# Minibinder design against a ribosomal eL8/eL30/eS12/Gadd45-domain protein

The target is the ribosomal protein eL8/eL30/eS12/Gadd45 domain-containing protein from the Terrabacteria group.

Target sequence: MDRILSNLGLAKRSGKIVSGAEMVIEGLRNNTVYLVFLASDTEKNTTKRISDKTTFYEVSLNKNYTSNDLSQAIGGKNVHVIGIMDRGFAKLLKE

Starting binder: SAEEEALRRAEENLELRKRQFELYKRRMAELYQYLKRNGLFTGGGEEDFLERVERFKELMKDEIEDMEENVKRMRERVRRRRRGEGNQ

Co-folded model of the target and the binder:
């Protein structure tokens, strides 16, 4: 199993993530999201919107995983956008 | 209420972003004039500076517009909640 996806699952079980574009954008605005995962197979408009917001708020963006990968990692369905709400997990997930 | 507090915070954040946008525009215009007046741009540096500033202004403007729409929706929900609570 991919180490990043395994640690993403741990972050989920620890209550340190949010999922969905609106929840993640809210976290960007409130400085409570420190890393964003955006599924590589996300449709263009959502991809542009999330990419632009992460650039503006200067938050790292990971696009290396499909929706299926992200969904399996956190035990969800049709997951396209995940925000990491803990600096420690964000650092771990960047390595 | 929690929803009214969230609206107030969103309104304050929107006003802060608008002030930051105006400040950013002023600061970048001043920096540009300083660099140009003192001949500090080299090669394609002037064009690169202007392009990056314009791109970031666009990102700020787009986010402010998105925040305005969000505040508009929140205000309408609070107004409808206040009218609807009297009927329940």
């Amino acid at each position: 199993m991919d180490r990043i996806l395994s640690n993403l699952g741990l972050a989920k079980r620890s209550g340190k993530i949010v999922s969905g574009a609106e929840m993640v954008i809210e976290g960007l605005r409130n400085n409570t999201v420190y890393l964003v995962f955006l599924a590589s197979d996300t449709e263009k408009n959502t991809t542009k919107r999330i990419s632009d917001k992460t650039t503006f708020y200067e938050v790292s963006l990971n696009k290396n995983y499909t929706s299926n990968d992200l969904s399996q990692a956190i035990g969800g369905k049709n997951v396209h956008v995940i925000g990491i709400m803990d600096r420690g997990f964000a650092k771990l997930l960047k390595e | 209420s929690a929803e009214e507090e969230a609206l107030r915070r969103a309104e304050e954040n929107l006003e802060l972003r608008k002030r930051q946008f105006e400040l950013y525009k002023r600061r970048m215009a001043e920096l540009y004039q300083y660099l140009k007046r003192n001949g500090l741009f080299t090669g394609g540096g002037e064009e690169d500076f202007l392009e990056r500033v314009e791109r970031f202004k666009e990102l700020m403007k787009d986010e402010i517009e998105d925040m305005e729409e969000n505040v508009k929706r929140m205000r309408e929900r609070v107004r409808r909640r206040r009218r609807g609570e009297g009927n329940q």

The structures and the effects reported here are all computed, the effects from how a structure prediction model scored each interface, and none was measured.

## Helix 1 beside the target's Phe56

Trial 1 introduced F21A/L31E into the binder's first helix. The modelled interface improved greatly, and both mutations were carried forward. Neither position had a steady contact with the target, before or after. The one recorded gain was elsewhere, a hydrogen bond from the binder's Asn13 to the target's Asn30. The contacts therefore explain little. One inference is that large oily side chains without a partner were a poor use of these positions, but the two mutations were not separated.

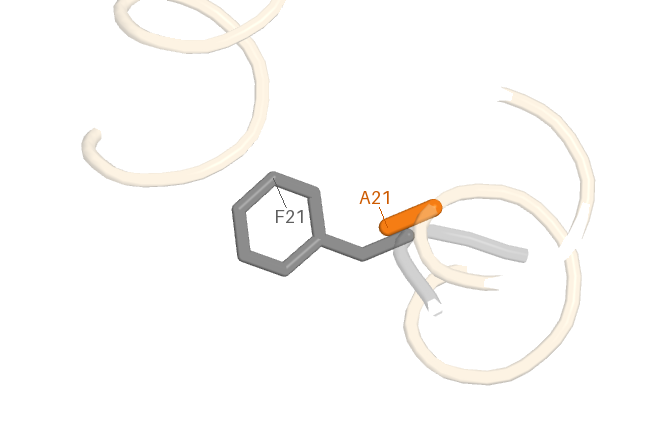
Close-up of F21A, with the old side chain in gray, the new one in orange and the target's residues in blue; no target residue is close enough to be drawn. In every panel, a dashed line is a polar contact in that particular model; the description keeps to bonds found in a majority of the models.

Trial 2 added R9Q/L16R/R17T/Q20H, again all in helix 1. The modelled interface plainly improved, and the four joined the running best. Arg9 had grazed the target's Glu26 and Asn30, while Gln9 touched only Asn30, and lightly. Leu16 had no steady partner; Arg16 brushed Arg29. Arg17 had lain against Phe56 and Tyr57, whereas Thr17 kept only Phe56. Position 20 made no steady contact either way. These small changes hardly account for the gain, though a compact Thr17 may suit the space beside Phe56 better than a long arginine.

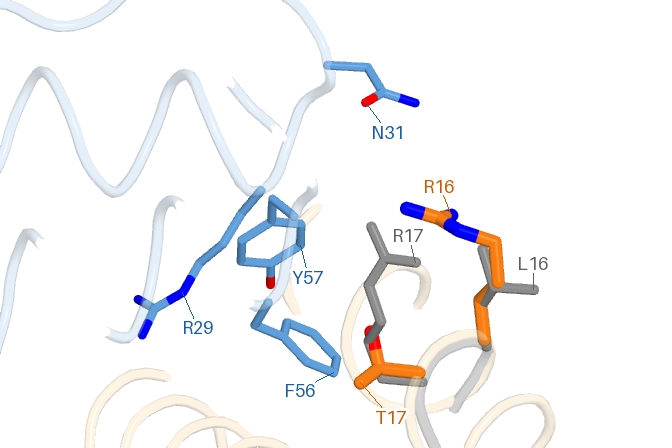
Close-up of R17T and L16R, with the target's Arg29, Asn31, Phe56 and Tyr57.

## Helix 2 across Phe56 and Asp52

Trial 3 moved to the binder's second helix with D48E/R52K/F56T/M60G. The modelled interface plainly improved once more, and all four mutations were kept. Positions 48 and 52 had no steady target contact before or after. The binder's Phe56 and Met60 had both rested on the target's Phe56; Thr56 still did, and Gly60 only grazed it. Meanwhile the binder's Asn13 exchanged its hydrogen bonds to Asn30 and the backbone of Arg29 for one to Glu26, and settled against Arg29 and Asn30. Asp66 lost a salt bridge with Arg49. Less bulk over Phe56 may have let the rest of the interface fit better, although the set was tested only as a whole.

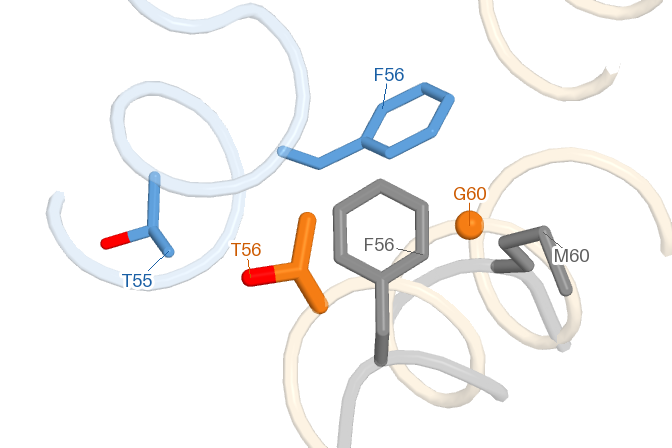
Close-up of F56T and M60G, with the target's Thr55 and Phe56.

Trial 4 tested L50K/R55H, also in helix 2. The modelled interface held about level, so the running best was left unchanged. Position 50 had no steady target contact with either residue. Arg55 had formed a salt bridge with the target's Asp52, and His55 made no steady contact. Histidine is a less dependable positive charge than arginine, which may explain the lost bridge. That loss had no visible cost here, but L50K could have masked one.

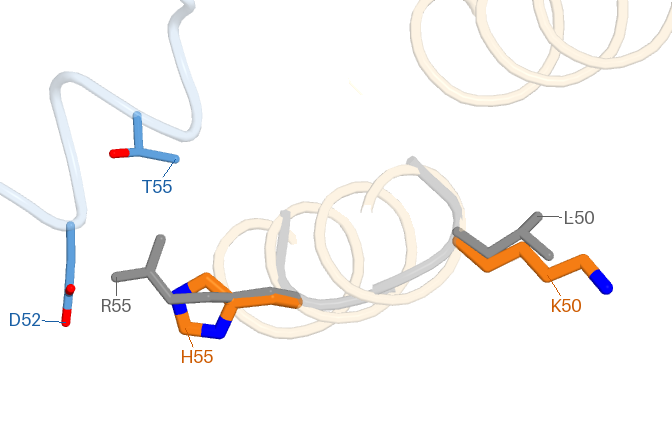
Close-up of R55H and L50K, with the target's Asp52 and Thr55.

## Both helices, from Asn30 to Glu58

Trial 5 combined N13L/R16F/Y24F/E63S. The modelled interface deteriorated greatly, and the running best stood. There, Asn13 bonded to Glu26 and lay against Arg29 and Asn30, Arg16 also covered Asn30, and Tyr24 sat on Glu58. Glu63 formed salt bridges with Arg29 and Lys53, covered Lys53, Phe56 and Tyr57, and hydrogen-bonded to Tyr57. The model could not place the variant with confidence, so no new contacts can be read. Serine's lack of charge opposite two basic residues is a likely factor, but any of the four could have contributed.

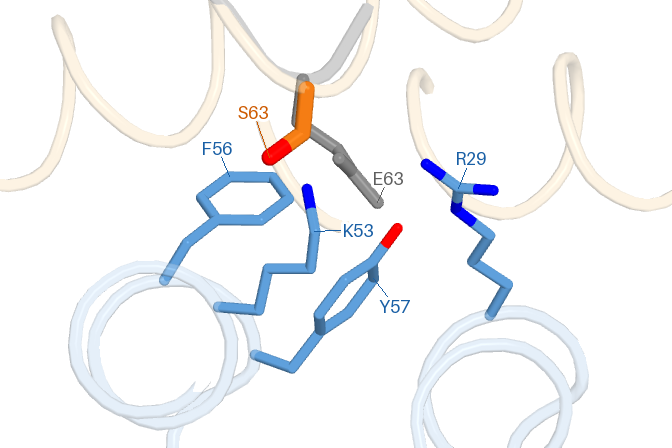
Close-up of E63S, the variant laid onto the earlier design's pose, with the target's Arg29, Lys53, Phe56 and Tyr57.

Trial 6 brought in R16T/T17F/T56W/G60F. The modelled interface deteriorated greatly, and none of the four was retained. In the running best, Thr17 touched Phe56 and Tyr57 and hydrogen-bonded to Tyr57, Thr56 lay on Phe56, Gly60 skimmed the same ring, and Arg16 covered Asn30. The variant had no reliable placement. Three large aromatic side chains had replaced small residues around the target's Phe56, and crowding is a reasonable inference.

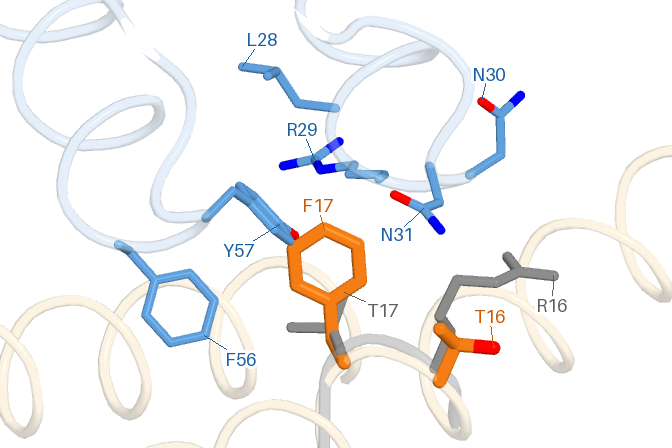
Close-up of T17F and R16T, the variant laid onto the earlier design's pose, with the target's Leu28, Arg29, Asn30, Asn31, Phe56 and Tyr57.

Trial 7 carried N13R/H20Q/E31L/G60M. The modelled interface deteriorated greatly, leaving the running best in place. The binder shifted on the target. Arg13 still lay against Arg29 and Asn30 but lost the bond to Glu26. His20 had hydrogen-bonded to the backbone of Phe56 and covered Phe56, Tyr57 and Glu58; Gln20 held none of these. Position 31 stayed without a partner, and Met60 rested on Phe56. Arg16 lost Asn30, and Thr17 lost Phe56 and its bond to Tyr57. Asp66 gained salt bridges with Arg49 and Lys53, while Asp62 came near the like-charged Asp52. Placing Arg13 beside the target's Arg29 may have added repulsion.

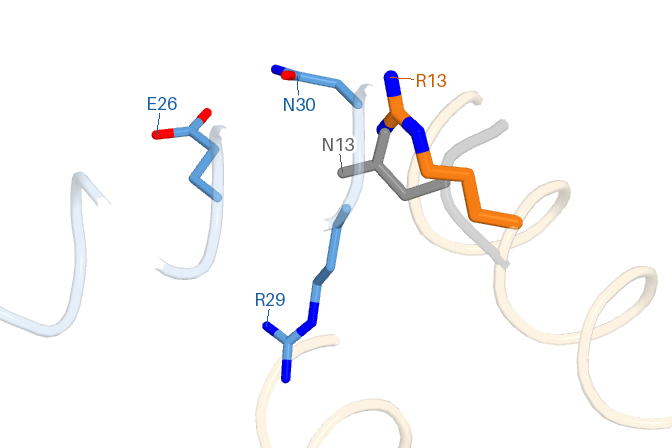
Close-up of N13R, with the target's Glu26, Arg29 and Asn30.

Trial 8 tried R16K/T17S/R27E/L59K. The modelled interface deteriorated greatly, and the running best was not replaced. Before the change, Arg27 formed a salt bridge with the target's Glu58 and Leu59 lay on Asp52 and Thr55, while Arg16 and Thr17 held Asn30, Phe56 and Tyr57. No trustworthy placement emerged for the variant. R27E would set a negative charge against Glu58, a probable source of repulsion, though its share cannot be separated from the others.

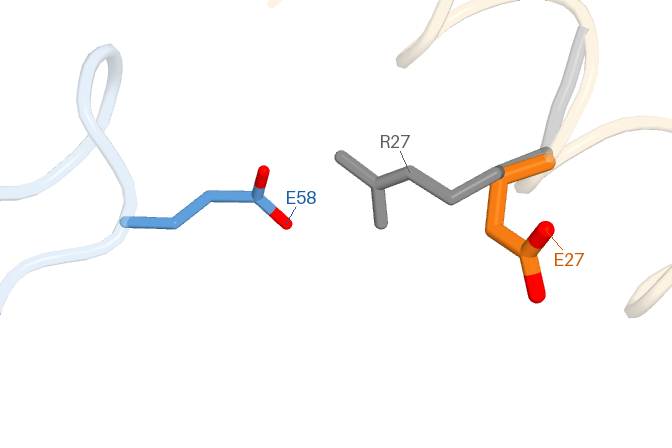
Close-up of R27E, the variant laid onto the earlier design's pose, with the target's Glu58.

Trial 9 paired Q9R/M67H. The modelled interface deteriorated greatly, so neither mutation was adopted. Gln9 had only grazed Glu26 and Asn30, and Arg9 made no steady contact. His67 still lay against Arg29, as Met67 had. The visible damage was at the unchanged Asn13, which lost its bond to Glu26 and its contacts with Arg29 and Asn30. The contacts do not show why, or which mutation was responsible.

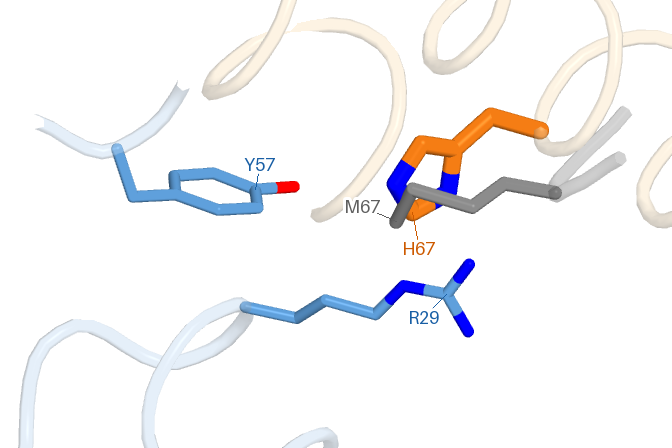
Close-up of M67H, with the target's Arg29 and Tyr57.

## Around Glu63, His20 and the target's Tyr57

Trial 10 joined N13H/R16K/E63R/M67V. The modelled interface deteriorated greatly, and the running best remained. All four positions had touched the target's Arg29 or Asn30, with Glu63 also reaching Lys53, Phe56 and Tyr57. The variant could not be placed reliably. E63R reverses the charge facing Arg29 and Lys53, so attraction would probably have become repulsion; the other three changes may have added to the loss.

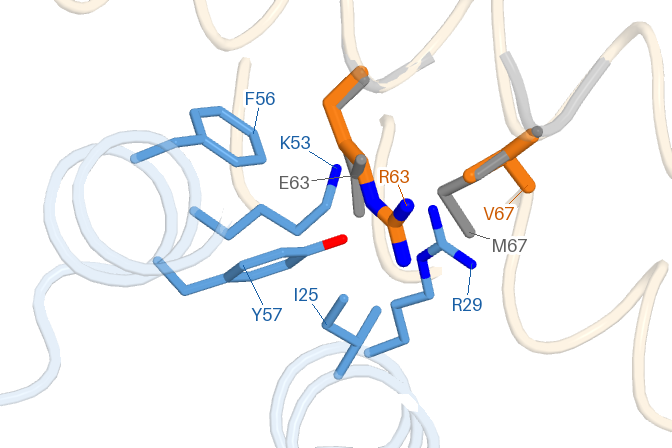
Close-up of E63R and M67V, the variant laid onto the earlier design's pose, with the target's Ile25, Arg29, Lys53, Phe56 and Tyr57.

Trial 11 made R27Y/R55Q/G60Y/E63A. The modelled interface deteriorated greatly, and the mutations were dropped. Arg27 had paired with Glu58, Arg55 with Asp52, and Glu63 with Arg29 and Lys53, while Gly60 skimmed Phe56. The model gave the variant no dependable position. Three charged side chains became uncharged, and losing their salt bridges is a plausible cause, alongside the bulk of Tyr60.

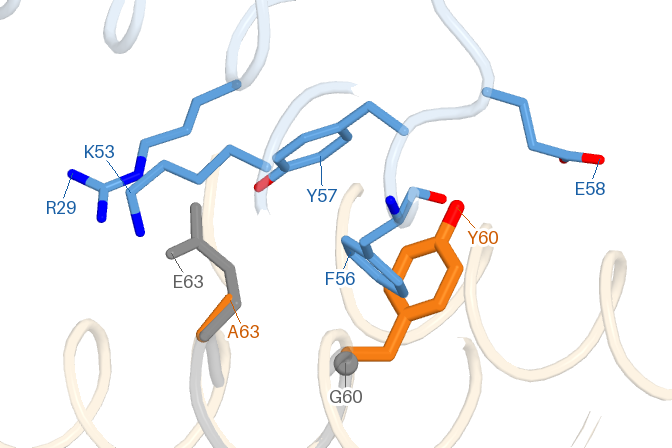
Close-up of E63A and G60Y, the variant laid onto the earlier design's pose, with the target's Arg29, Lys53, Phe56, Tyr57 and Glu58.

Trial 12 placed Q9N/H20N/A21S/Y24V along helix 1. The modelled interface plainly deteriorated, and the running best kept its place. Asn9 gained a hydrogen bond to Asn30, but Asn20, Ser21 and Val24 lost the contacts that His20, Ala21 and Tyr24 had made with Phe56, Tyr57 and Glu58. Asn13 swapped its Glu26 bond for one to Asn30 and left the surfaces of Arg29 and Asn30. Leu59 gained Phe56, and Asp66 gained a salt bridge with Arg29. The new contacts did not make up for the losses, perhaps because the side chains at 20 and 24 were smaller and lacked rings.

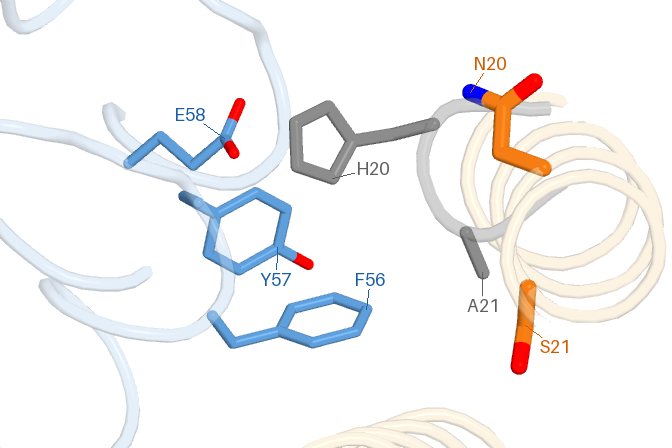
Close-up of H20N and A21S, with the target's Phe56, Tyr57 and Glu58.

Trial 13 tested T17M/H20F/T56Y/L59F. The modelled interface deteriorated greatly, and nothing was carried over. The original residues had together covered Asp52, Thr55, Phe56, Tyr57 and Glu58. The variant's placement was too uncertain to interpret. Phe20 keeps an aromatic ring but its side chain cannot hydrogen-bond to the backbone of Phe56 as His20 did, which may have contributed, as may the added bulk elsewhere.

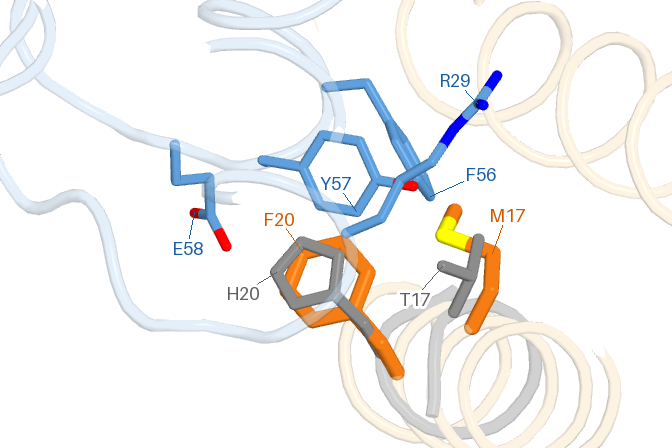
Close-up of H20F and T17M, the variant laid onto the earlier design's pose, with the target's Arg29, Phe56, Tyr57 and Glu58.

Trial 14 combined Q9F/N13H/E63W/M67L. The modelled interface deteriorated greatly, and the running best held. Gln9 had been a marginal contact, while Asn13, Glu63 and Met67 all met Arg29. No secure placement was found for the variant. Trp63 offers a broad ring but no negative charge for Arg29 and Lys53, a likely weakness, though not one isolated here.

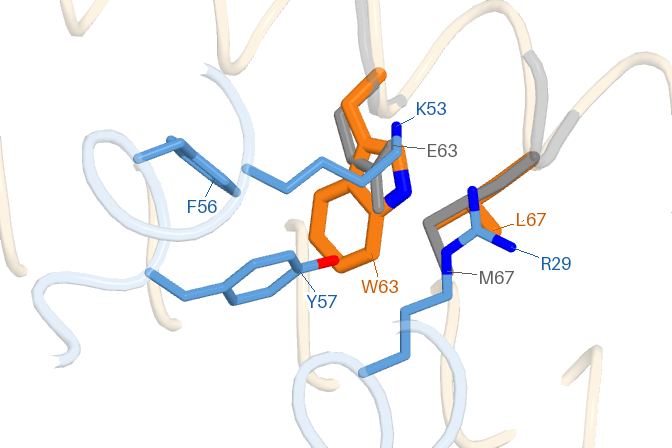
Close-up of E63W and M67L, the variant laid onto the earlier design's pose, with the target's Arg29, Lys53, Phe56 and Tyr57.

Trial 15 installed R16L/Y24A/L59H/E63S. The modelled interface deteriorated greatly, and the earlier design was retained. The binder moved to a different part of the target. Leu16 skimmed Thr32, Ala24 lightly met Glu22 and Glu26, and His59 lay on Ser19 and Gly20. Ser63 rested on Val18 and hydrogen-bonded to the backbone of Ser19. Without Glu63's charge, the binder may have had less to hold it near Arg29 and Lys53, but four changes came at once.

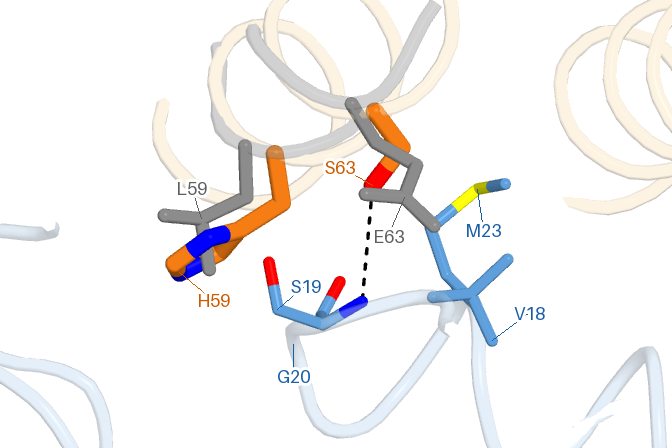
Close-up of E63S and L59H, the old binder laid onto the new pose, with the target's Val18, Ser19, Gly20 and Met23.

Trial 16 assembled N13Y/H20W/L59D/E63S. The modelled interface deteriorated greatly, and the running best was kept. Asn13, His20, Leu59 and Glu63 had spanned the site from Glu26 to Glu58. The variant's position on the target was unresolved. L59D would bring a negative charge to a spot that had touched Asp52, so repulsion is one possible contributor.

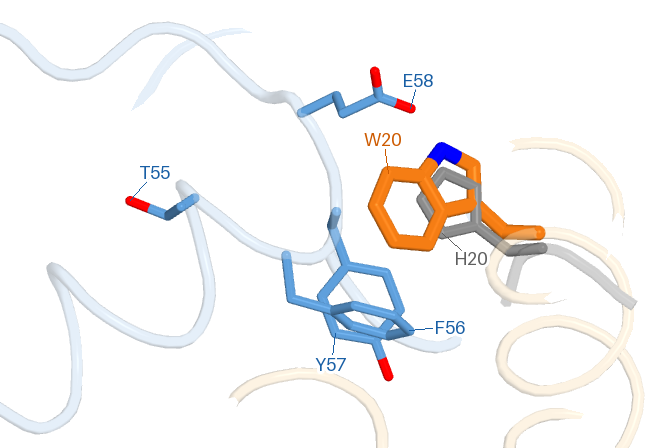
Close-up of H20W, the variant laid onto the earlier design's pose, with the target's Thr55, Phe56, Tyr57 and Glu58.

Trial 17 used T17Q/H20Q/Y24F/T56F. The modelled interface deteriorated greatly, and the mutations were set aside. Gln17 stayed on Phe56 but lost Tyr57, including the hydrogen bond. Gln20 and Phe24 made no steady contact, while the binder's Phe56 still met the target's Phe56. Asn13 bonded to Asn30 instead of Glu26 and no longer lay against Arg29 or Asn30. Leu59 gained Phe56, and Asp66 a salt bridge with Arg49. Gln20 has no ring to lay over the target's surface, which may partly explain the loss.

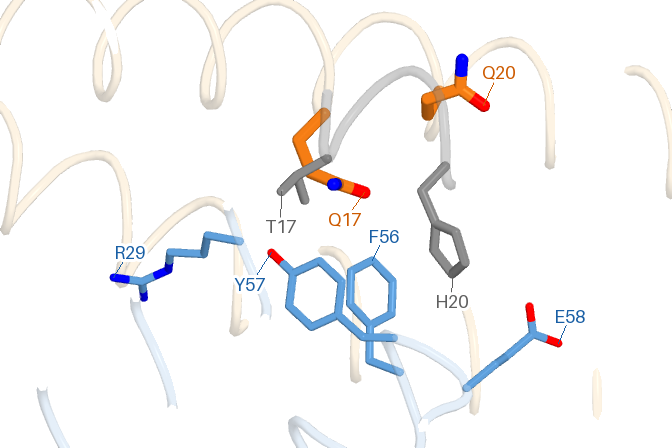
Close-up of T17Q and H20Q, with the target's Arg29, Phe56, Tyr57 and Glu58.

The overall best was the design from trial 3, carrying the mutations of trials 1, 2 and 3. Its modelled interface was greatly improved over the start.

Final binder: SAEEEALRQAEENLERTKRHAELYKRRMAEEYQYLKRNGLFTGGGEEEFLEKVERTKELGKDEIEDMEENVKRMRERVRRRRRGEGNQ

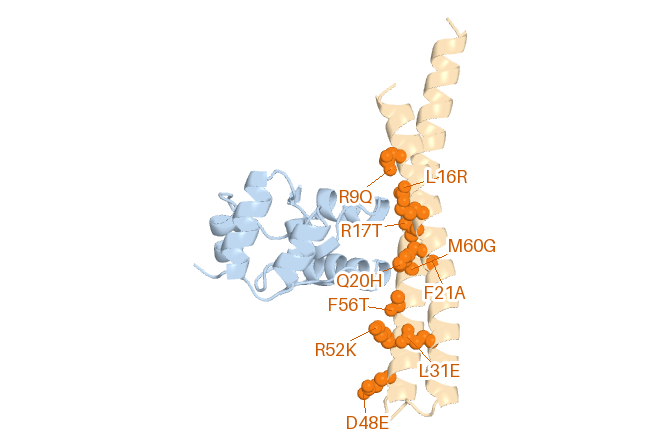
The whole final complex, with the target in pale blue, the binder in pale orange and the side chains that differ from the start as orange spheres.

## What this target wants from a binder

The predictions favor a negative charge at binder position 63, facing the target's Arg29 and Lys53. Serine, alanine, arginine and tryptophan there all came with large losses, though always alongside other mutations.

Around the target's Phe56 and Tyr57, they favor small residues at 17, 56 and 60, and histidine at 20. Designs with bulkier side chains at the first three did worse, as did Ser17, so small size alone may not be enough. Asparagine, glutamine, phenylalanine and tryptophan at 20 all accompanied losses.

At the Glu26–Asn30 edge, Asn13 and Arg16 are the favored pair, with Met67 against Arg29. Near Glu58, the favored residues are Tyr24 and a positive Arg27; near Asp52 and Thr55, Leu59. The Arg55 salt bridge with Asp52 looks less critical, since R55H with L50K changed little.

The predictions advise against like charges facing each other, extra bulk over Phe56, and oily residues where the target offers no partner. Since most mutations were tested in groups, these are preferences for whole combinations more than verdicts on single residues.